The target is (d)CMP kinase from Alphaproteobacteria: MTNTYSTLLIFGTSHAGKSTLATRIGKDLGWPALSTDKMGRHPGRPWPSVRKQVAEFYSKLSEETIYWFLRVHHENMWPHLKDRISTASQSGSGCVIEGSALRPEFIAEMQLPRTLTVGLYASNAFLRQRMEAESLYSDQDEPTKQLIEKFIRRSLTDNDNIVEAATRYGLPLIDVSDPSFLGVEADRLVEKLRQ

The starting binder is a nanobody: QWQLVESGGGLVQAGGSLRLSCTASGFTFSNYVMGWYRQTAGNEREWVAFILKYDRTFYADSVKGRFTISRDNAKNTVYLQMNSLKPEDTAVYYCAAQNLDYSARETYWGQGTPVTVSS

Backbone model:
């Protein structure tokens, strides 16, 4: 008897809680949990410390260009990521793959047997508050605050675009704006995946 | 059983306004993404606007600044306020309700309400 699912894909923007959810589900199912963040290089968040090239990237480029660069990065990752997802989907051995590079519009065009796909989204206020807490935003000097603000605005733009695309393609979305529900959602997903 | 009933369509001159309504029953309205789509003869149905459960809204580029989607969860109703109408907006407008929960994915469609914008 073949299980209905052997692959879980979790998409969503930075700080939506994908890693936490993926780790929890992977532990409960005995499945490896893989992050797309480890499959490519990109100017990262400008905290806790910042390399000067990352600082230059955020300080000198417009919000539009910073977001465009993220999208180009995801497009460049997609051929390799697509192959990894297809292999996991066909193997039957269990895997959770999470990351913002799992663009809804790319996934929607794949045929993926035994695969459940879900997106995480949150309110812009929740995401901002989370990133400000992680970066210790209120404690930073003004130049550093401006770098953090550029990253935050990139992430909010990405959240909007992911939600719009998931909605257009009919991909499932989970609202994680109240983190007290994350445990309930993890249990629901584990139950679904064991079917 | 579920139901979506559109109203408010009709004939209007270019530059005019119409307000479409869609009233839902038979499902938990507040848990659904509500949307408007439109379709012209010989073409695929295209999205116009979505509104999510936190009143978050999204619009197609062709209608941004002219159309406003809103919802009233107490009345199980979604609205599309269409201003500055153009002949290109002529279409059959469909209300849609999308449950994007992974356990119960469903899309419900209304019957459509025709809108004609004359020059």
């Amino acid at each position: 008897m073949t299980n209905t699912y052997s692959t879980l894909l979790i998409f969503g923007t930075s700080h939506a809680g994908k890693s936490t959810l993926a780790t929890r589900i992977g532990k409960d199912l005995g499945w490896p949990a893989l992050s797309t963040d480890k499959m490519g290089r990109h100017p990262g968040r400008p905290w806790p410390s910042v390399r000067k090239q990352v600082a230059e990237f955020y300080s000198k480029l417009s919000e539009e260009t910073i977001y465009w660069f993220l999208r180009v990065h995801h497009e460049n990752m997609w051929p390799h990521l697509k192959d990894r997802i297809s292999t996991a989907s066909q193997s039957g051995s269990g895997c959770v793959i999470e990351g913002s590079a799992l663009r809804p519009e790319f996934i929607a065009e794949m045929q993926l047997p035994r695969t459940l796909t879900v997106g995480l989204y949150a309110s812009n206020a929740f995401l901002r508050q989370r990133m400000e807490a992680e970066s210790l935003y209120s404690d930073q000097d003004e130049p550093t605050k401006q770098l953090i603000e550029k990253f935050i605005r990139r992430s909010l733009t990405d959240n909007d675009n992911i939600v719009e695309a998931a909605t257009r393609y009919g991909l499932p979305l989970i609202d994680v704006s109240d983190p007290s529900f994350l445990g309930v959602e993890a249990d629901r997903l584990v139950e679904k995946l064991r079917q | 059983q579920w139901q979506l009933v559109e109203s408010g369509g009709g004939l209007v001159q270019a530059g005019g306004s119409l307000r479409l309504s869609c009233t839902a029953s038979g499902f938990t309205f507040s848990n659904y993404v509500m949307g408007w789509y439109r379709q012209t003869a010989g073409n695929e149905r295209e999205w116009v606007a979505f509104i999510l459960k936190y009143d978050r809204t999204f619009y197609a580029d062709s209608v941004k600044g002219r159309f406003t989607i809103s919802r009233d969860n107490a009345k199980n109703t979604v609205y599309l306020q269409m201003n500055s109408l153009k002949p290109e907006d002529t279409a059959v407008y469909y209300c849609a309700a999308q449950n994007l929960d992974y356990s119960a994915r469903e899309t419900y469609w209304g019957q459509g309400t025709p809108v004609t914008v004359s020059s």

The site spans a target helix (Asp160 to Arg168), a loop and strand (Gly170 to Asp175), nearby Tyr121, and a hydrophobic patch (Leu116, Val118, Pro172, Ile174, Leu189) edged by Arg188 and Lys192. The binder's CDR2 and framework Trp47 face the helix, while CDR3 follows the strand to the patch.

All structures and binding outcomes here come from computation rather than experiment. Numbering is sequential along each chain: binder residues discussed run up to 105, target residues from 116 onward. Each trial alters the template, the best design so far.

## Trial 1

With p.Tyr54Phe, p.Tyr59Arg and p.Tyr102Thr installed, the binder is predicted to be far inferior. No reliable pose emerges. In the template, Tyr54 hydrogen-bonds to target Asp175, Tyr59 only grazes Glu164, and Tyr102 covers the patch. Little threonine probably cannot replace that ring, though the swaps are not separated.

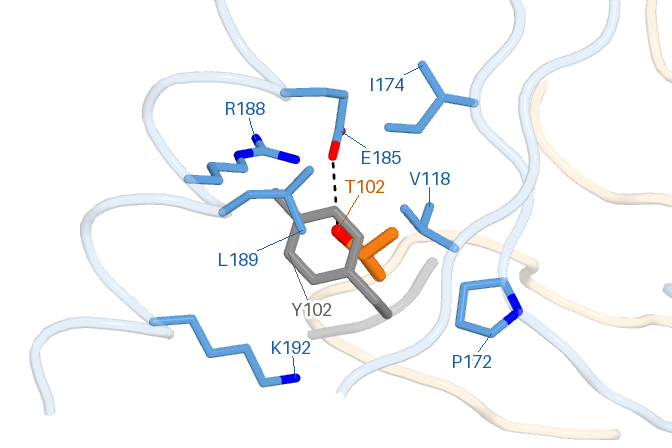
The p.Tyr102Thr swap near target Ile174 and Leu189, with the old side chain gray, the new orange and target residues blue. Throughout, dashed lines are the polar contacts of just the one model drawn; the description keeps to bonds found in a majority of the models.

## Trial 2

The sequence containing p.Leu100Ile, p.Asp101Gly, p.Tyr102Phe and p.Ser103Gly is modelled to bind much more loosely. Its placement is uncertain. The glycines remove Asp101's salt bridge and Ser103's hydrogen bond to target Arg188, and may leave CDR3 too flexible.

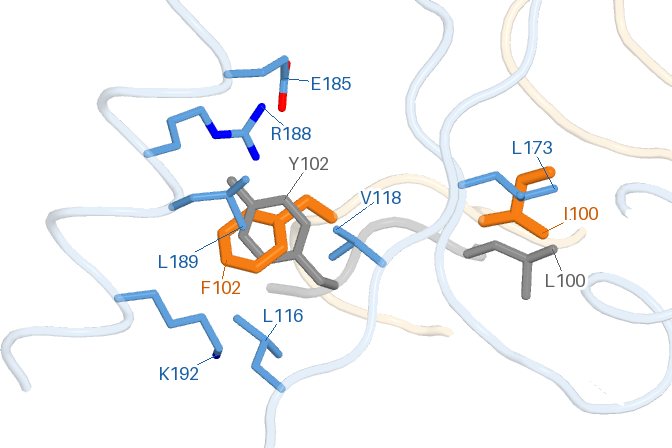
Swaps p.Tyr102Phe and p.Leu100Ile, with target Leu173, Arg188 and Leu189.

## Trial 3

Predicted binding after p.Phe58Leu: reduced. Phe58 lies against target Asp160, Val163 and Glu164, whereas leucine here misses Asp160. Thinner coverage of the helix may explain the loss, despite new packing by binder Leu52 and Leu100.

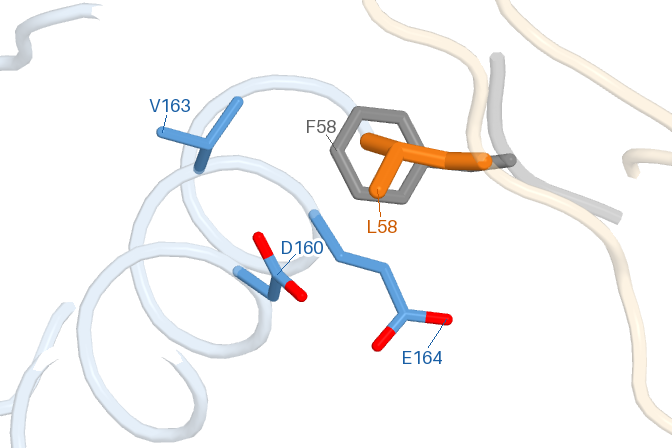
The p.Phe58Leu swap beside target Asp160, Val163 and Glu164.

## Trial 4

With p.Gln98Asp installed, the binder is expected to be superior, and it becomes the template. Gln98 hydrogen-bonds to the target's Thr167 backbone, while Asp98 makes no lasting contact. Binder Leu52 gains packing against Tyr121 and Val163, and Leu100 against Leu173, but the same gains accompany trial 3's loss. The contacts leave this improvement unexplained.

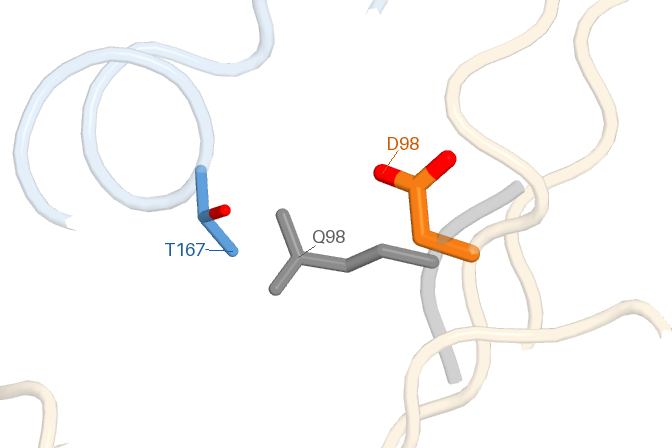
The p.Gln98Asp swap beside target Thr167.

## Trial 5

The sequence containing p.Leu52Phe, p.Asp98Lys, p.Tyr102Phe and p.Arg105Gln is predicted to bind more tightly, and all four swaps carry forward. The larger Phe52 reaches target Leu173 as well as Tyr121 and Val163, and Lys98 restores the Thr167 backbone bond. Phe102 keeps the patch covered without tyrosine's hydrogen bond to Glu185, while Gln105 preserves a bond to Gly170's backbone. No single swap can take the credit.

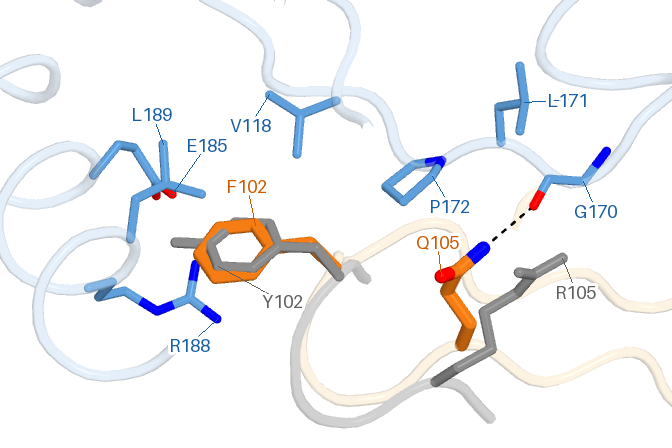
Swaps p.Tyr102Phe and p.Arg105Gln, with target Gly170, Pro172 and Glu185.

## Trial 6

Computed binding after p.Val33Asn, p.Phe50Leu and p.Phe52Leu: sharply reduced. Asn33 adds a hydrogen bond to target Thr167, but position 50 loses Arg168, and position 52 loses Tyr121 and Leu173. The added polar contact apparently cannot make up for two broad aromatic faces.

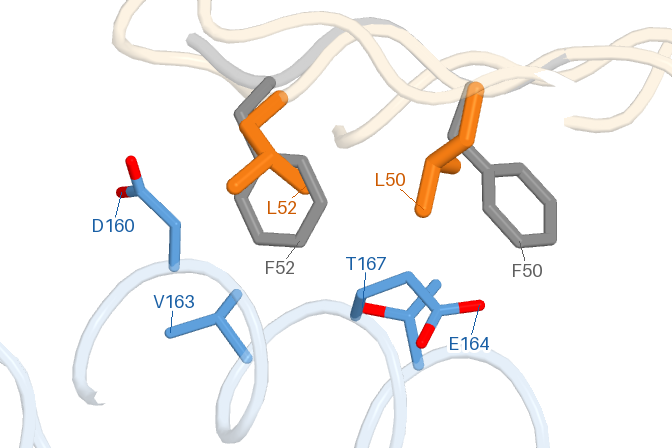
Swaps p.Phe52Leu and p.Phe50Leu near target Val163 and Thr167, with the old binder overlaid on the new pose.

## Trial 7

With p.Tyr54Pro, p.Phe58Ile, p.Leu100Gly and p.Gln105Val installed, the binder is modelled as far inferior. It finds no dependable pose. Template Leu100 rests against target Thr167 and Gly170 and pairs its backbone with Leu173. Glycine may loosen that pairing, and proline may distort CDR2.

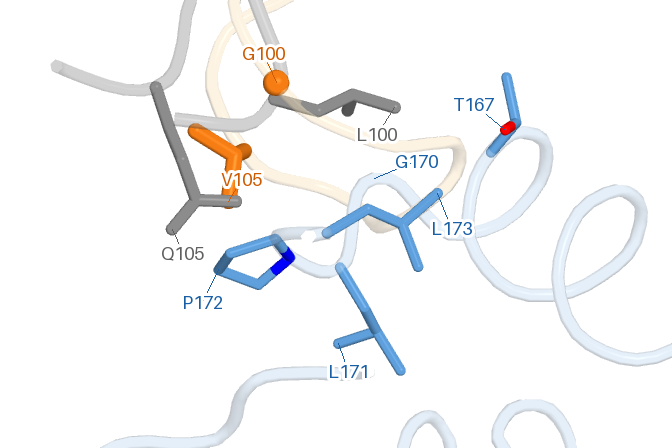
Swaps p.Leu100Gly and p.Gln105Val overlaid on the template's pose, near target Gly170 and Leu173.

## Trial 8

The sequence containing p.Tyr54Lys, p.Arg56Met and p.Phe58Leu is expected to bind more tightly, and becomes the template. Lys54 turns a glancing contact with target Asp175 into a salt bridge. Met56 trades arginine's Asp160 salt bridge and Ala122 backbone bond for packing against Tyr121. Leu58, unfavorable alone in trial 3, now keeps the Asp160 contact, so either its setting matters or its companions outweigh its cost.

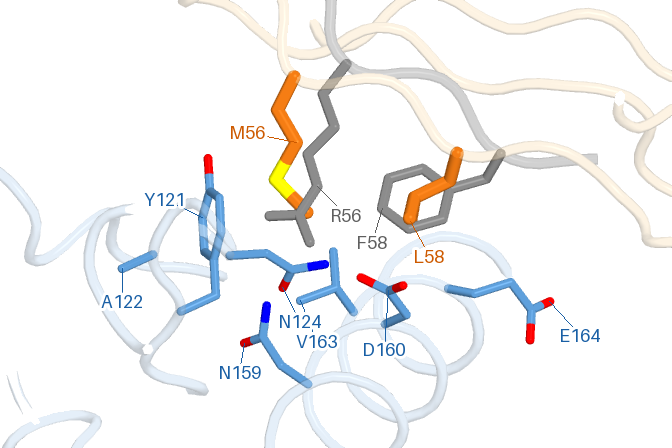
Swaps p.Arg56Met and p.Phe58Leu, with target Tyr121, Ala122 and Asp160.

## Trial 9

Predicted binding after p.Phe52Ile, p.Leu58Ile and p.Leu100Ile: greatly reduced. Ile52 scarcely reaches the target, Ile58 loses Asp160, and Ile100 keeps its Leu173 backbone bond but leaves Thr167 and Gly170. All remain hydrophobic, which suggests that shape matters: isoleucine branches close to the backbone and fills space differently.

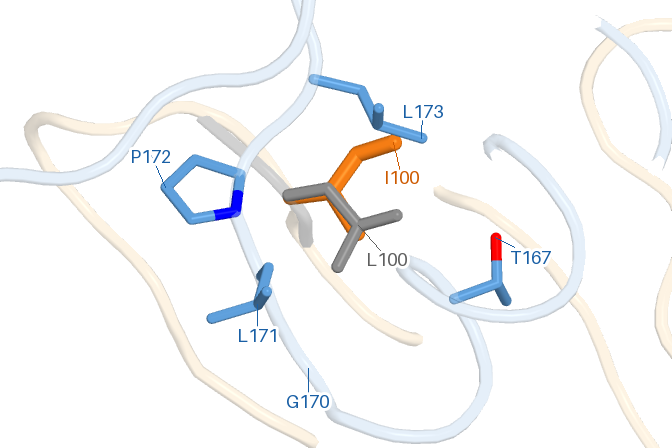
The p.Leu100Ile swap beside target Thr167, Gly170 and Leu173.

## Trial 10

With p.Phe52Ile, p.Lys54His and p.Leu58Glu installed, the binder is predicted to be much weaker. Ile52 loses target Thr167, and His54 replaces the Asp175 salt bridge with hydrogen bonds to Asp175 and Ser177. Glu58 leaves Val163 and brings negative charge close to Asp160, where repulsion is likely.

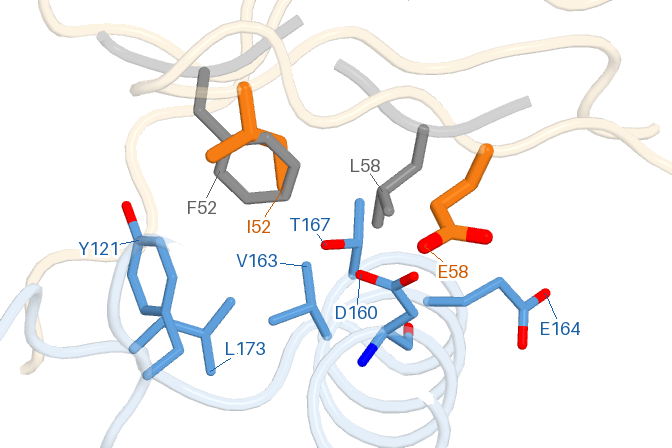
Swaps p.Phe52Ile and p.Leu58Glu, with target Asp160, Val163 and Thr167.

## Trial 11

The sequence containing p.Phe52Leu, p.Met56Arg, p.Lys98Met and p.Gln105Arg is computed to bind more loosely. Arg56 recovers its links to target Ala122 and Asp160, and Arg105 bonds to Gly170's backbone. The losses seem to count for more: position 56 leaves Tyr121, Leu52 misses Thr167, and Met98 cannot donate lysine's hydrogen bond.

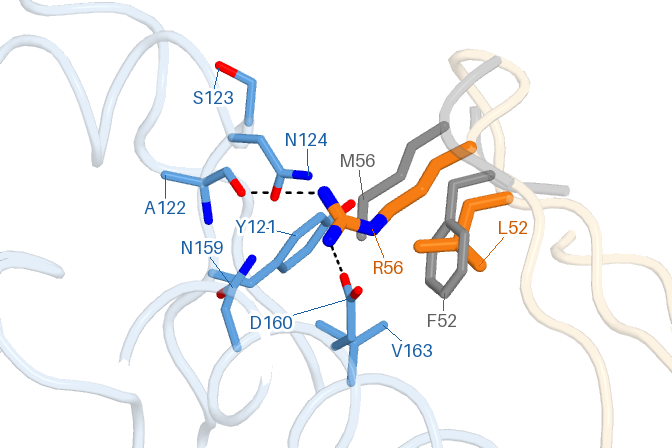
Swaps p.Met56Arg and p.Phe52Leu, with target Tyr121, Asp160 and Val163.

## Trial 12

Modelled binding after p.Met56Arg, p.Lys98Met, p.Phe102Tyr and p.Ser103Asp: reduced. Asp103 forms salt bridges with target Arg188 and Lys192, where serine offers a hydrogen bond to Arg188. However, Tyr102 misses Leu116, Met98 loses the Thr167 bond, and Arg56 again exchanges Tyr121 for polar partners. Salt bridges may gain little here, since charged groups must shed water to pair.

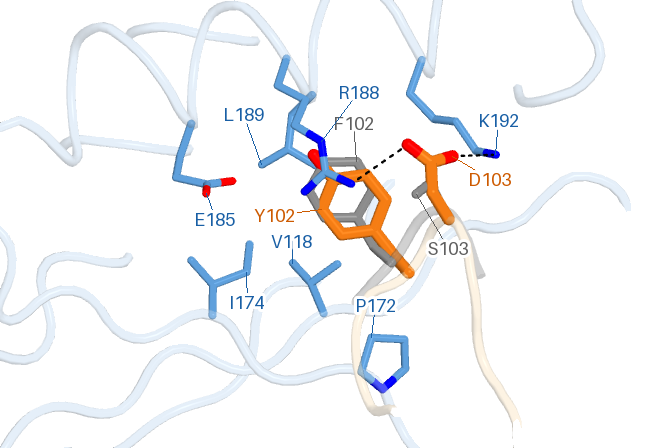
Swaps p.Phe102Tyr and p.Ser103Asp, with target Arg188 and Lys192.

## Trial 13

With p.Met56Arg, p.Leu58Phe and p.Phe102Tyr installed, the binder is expected to be inferior. Phe58 and Tyr102 keep the template's packing partners, and Tyr102 adds a bond to target Leu189's backbone. Arg56 again gives up Tyr121. Its presence in three successive losses makes it a suspect, though it is never tested alone.

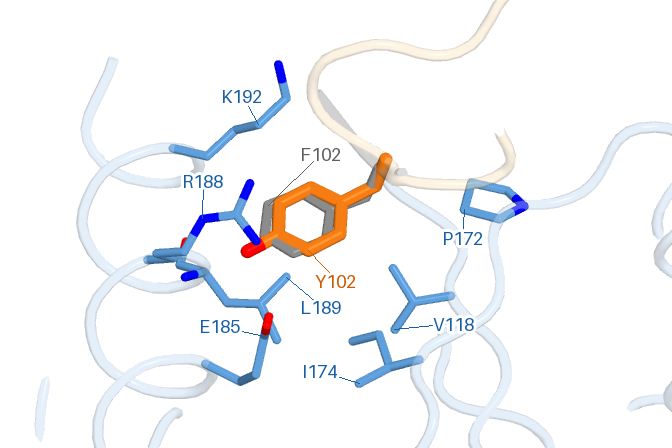
The p.Phe102Tyr swap among target Val118, Ile174 and Leu189.

## Trial 14

The sequence containing p.Phe50Tyr, p.Lys54Arg, p.Phe102Leu and p.Ser103Thr is predicted to bind about as tightly, so the template stays. Arg54 preserves the salt bridge to target Asp175, Tyr50 loses Arg168, and Thr103 loses the Arg188 bond. Leu102 covers less of the patch but still meets Leu116 and Leu189, suggesting that a ring is not essential there.

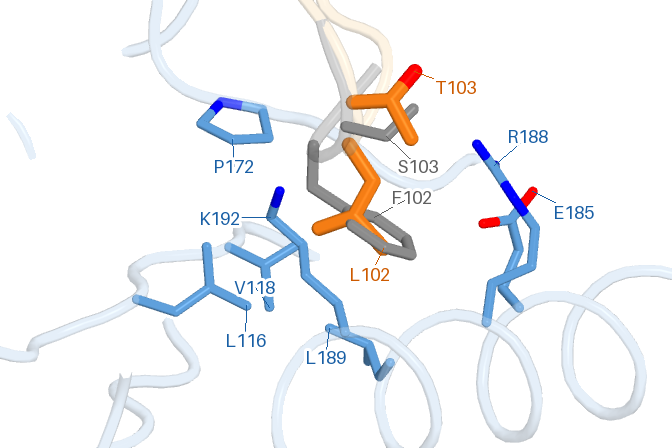
Swaps p.Phe102Leu and p.Ser103Thr, with target Leu116, Arg188 and Leu189.

## Trial 15

Expected binding after p.Phe52Asn, p.Lys54Thr, p.Leu100Phe and p.Asp101Met: greatly reduced. No trustworthy pose results. The swaps remove the ring at 52 and the charges that pair with target Asp175 and Arg188, while Phe100 may crowd the strand. Any of these could contribute.

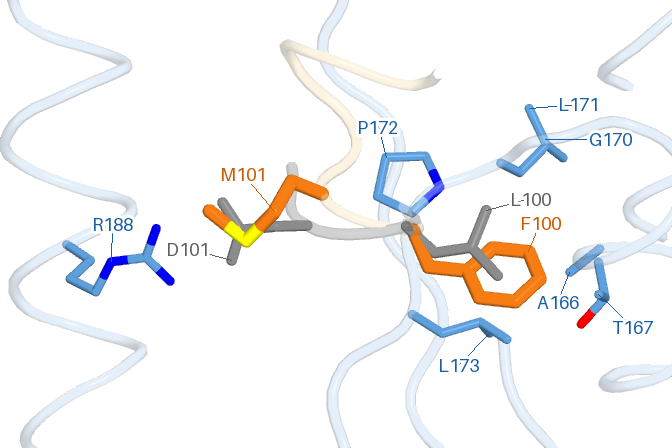
Swaps p.Leu100Phe and p.Asp101Met overlaid on the template's pose, near target Leu173 and Arg188.

## Trial 16

With p.Val33Lys, p.Lys98Tyr and p.Phe102Trp installed, the binder is computed to be far inferior. Lys33 gains a hydrogen bond to target Thr167 as position 98 loses its own. Trp102 bonds to Glu185 but leaves Leu116 and Val118, and binder Trp47 and Phe50 both lose Arg168. The added bulk may shift the whole binder.

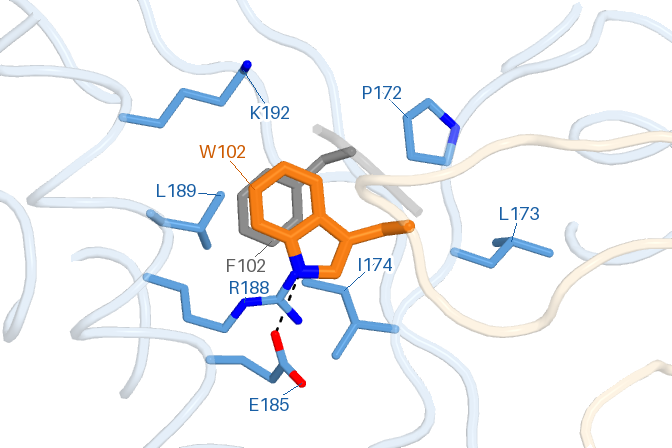
The p.Phe102Trp swap among target Ile174, Glu185 and Leu189.

## Trial 17

The sequence containing p.Phe52Leu, p.Leu58Asp, p.Leu100Arg and p.Phe102Val is modelled to bind far more loosely. Its pose is unresolved. Four packing side chains shrink or gain charge: Asp58 would face acidic target Asp160 and Glu164, and Val102 is probably too short to span the patch.

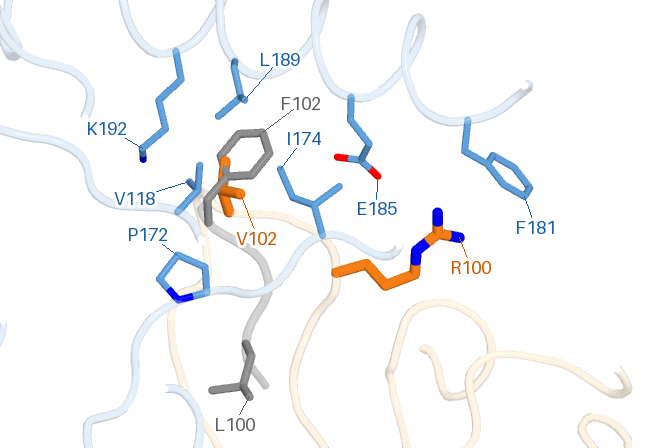
Swaps p.Phe102Val and p.Leu100Arg, with target Pro172, Ile174 and Leu189.

## Trial 18

Predicted binding after p.Phe102Glu: sharply reduced. Glu102 forms salt bridges with target Arg188 and Lys192 but abandons Val118, Ile174 and Leu189, and binder Asp101 loses its own Arg188 bridge. This lone swap is the clearest sign that covering the hydrophobic patch matters more than matching its charged rim.

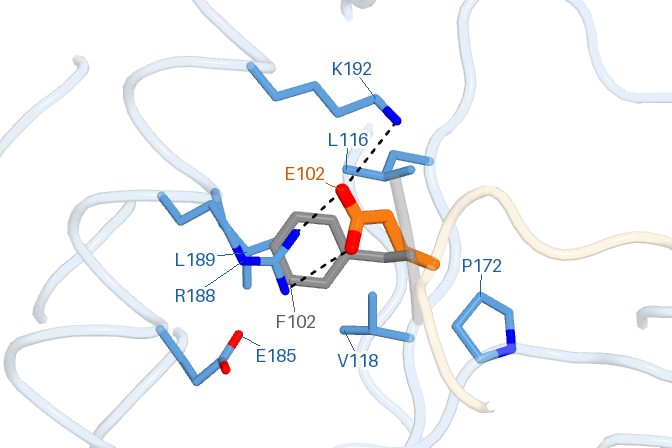
The p.Phe102Glu swap among target Val118, Arg188 and Lys192.

## What this target wants

The best design is the template from trial 8, predicted to bind far better than the start. It carries p.Leu52Phe, p.Tyr54Lys, p.Arg56Met, p.Phe58Leu, p.Gln98Lys, p.Tyr102Phe and p.Arg105Gln.

Its sequence is: QWQLVESGGGLVQAGGSLRLSCTASGFTFSNYVMGWYRQTAGNEREWVAFIFKKDMTLYADSVKGRFTISRDNAKNTVYLQMNSLKPEDTAVYYCAAKNLDFSAQETYWGQGTPVTVSS

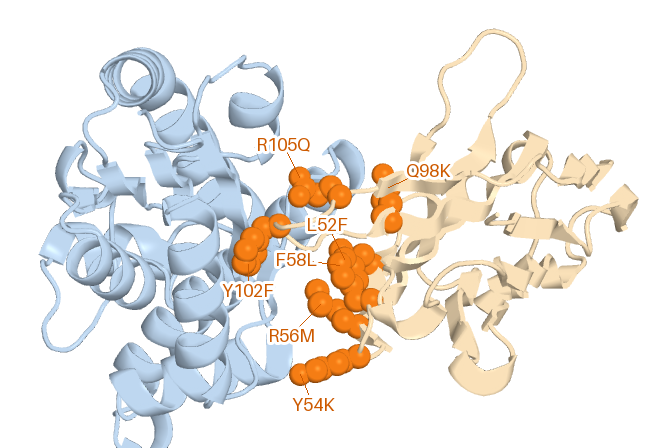
The final complex, with the target pale blue, the binder pale orange and side chains that differ from the start as orange spheres.

In the binder's CDR3, the predictions favor a sizeable hydrophobic residue at 102, with phenylalanine covering the patch and leucine tolerated in one combination. They also favor Leu100 against the target strand and Asp101 paired with Arg188. Lys98 bonds to target Thr167, though trial 4 suggests that bond is dispensable.

On the helix side, the predictions favor aromatic rings at binder positions 50 and 52 alongside Trp47, and leucine or phenylalanine at 58, depending on its neighbors. A positive residue at 54 suits target Asp175, and methionine at 56 suits Tyr121. Most of these preferences are inferred from grouped swaps.

The predictions argue most directly against glutamate at 102. Less directly, they disfavor very small or oversized residues there, acids at 58, glycines in CDR3, and isoleucine at 52, 58 or 100. Above all, they favor well-fitted packing, whose loss an extra salt bridge or hydrogen bond seldom repays.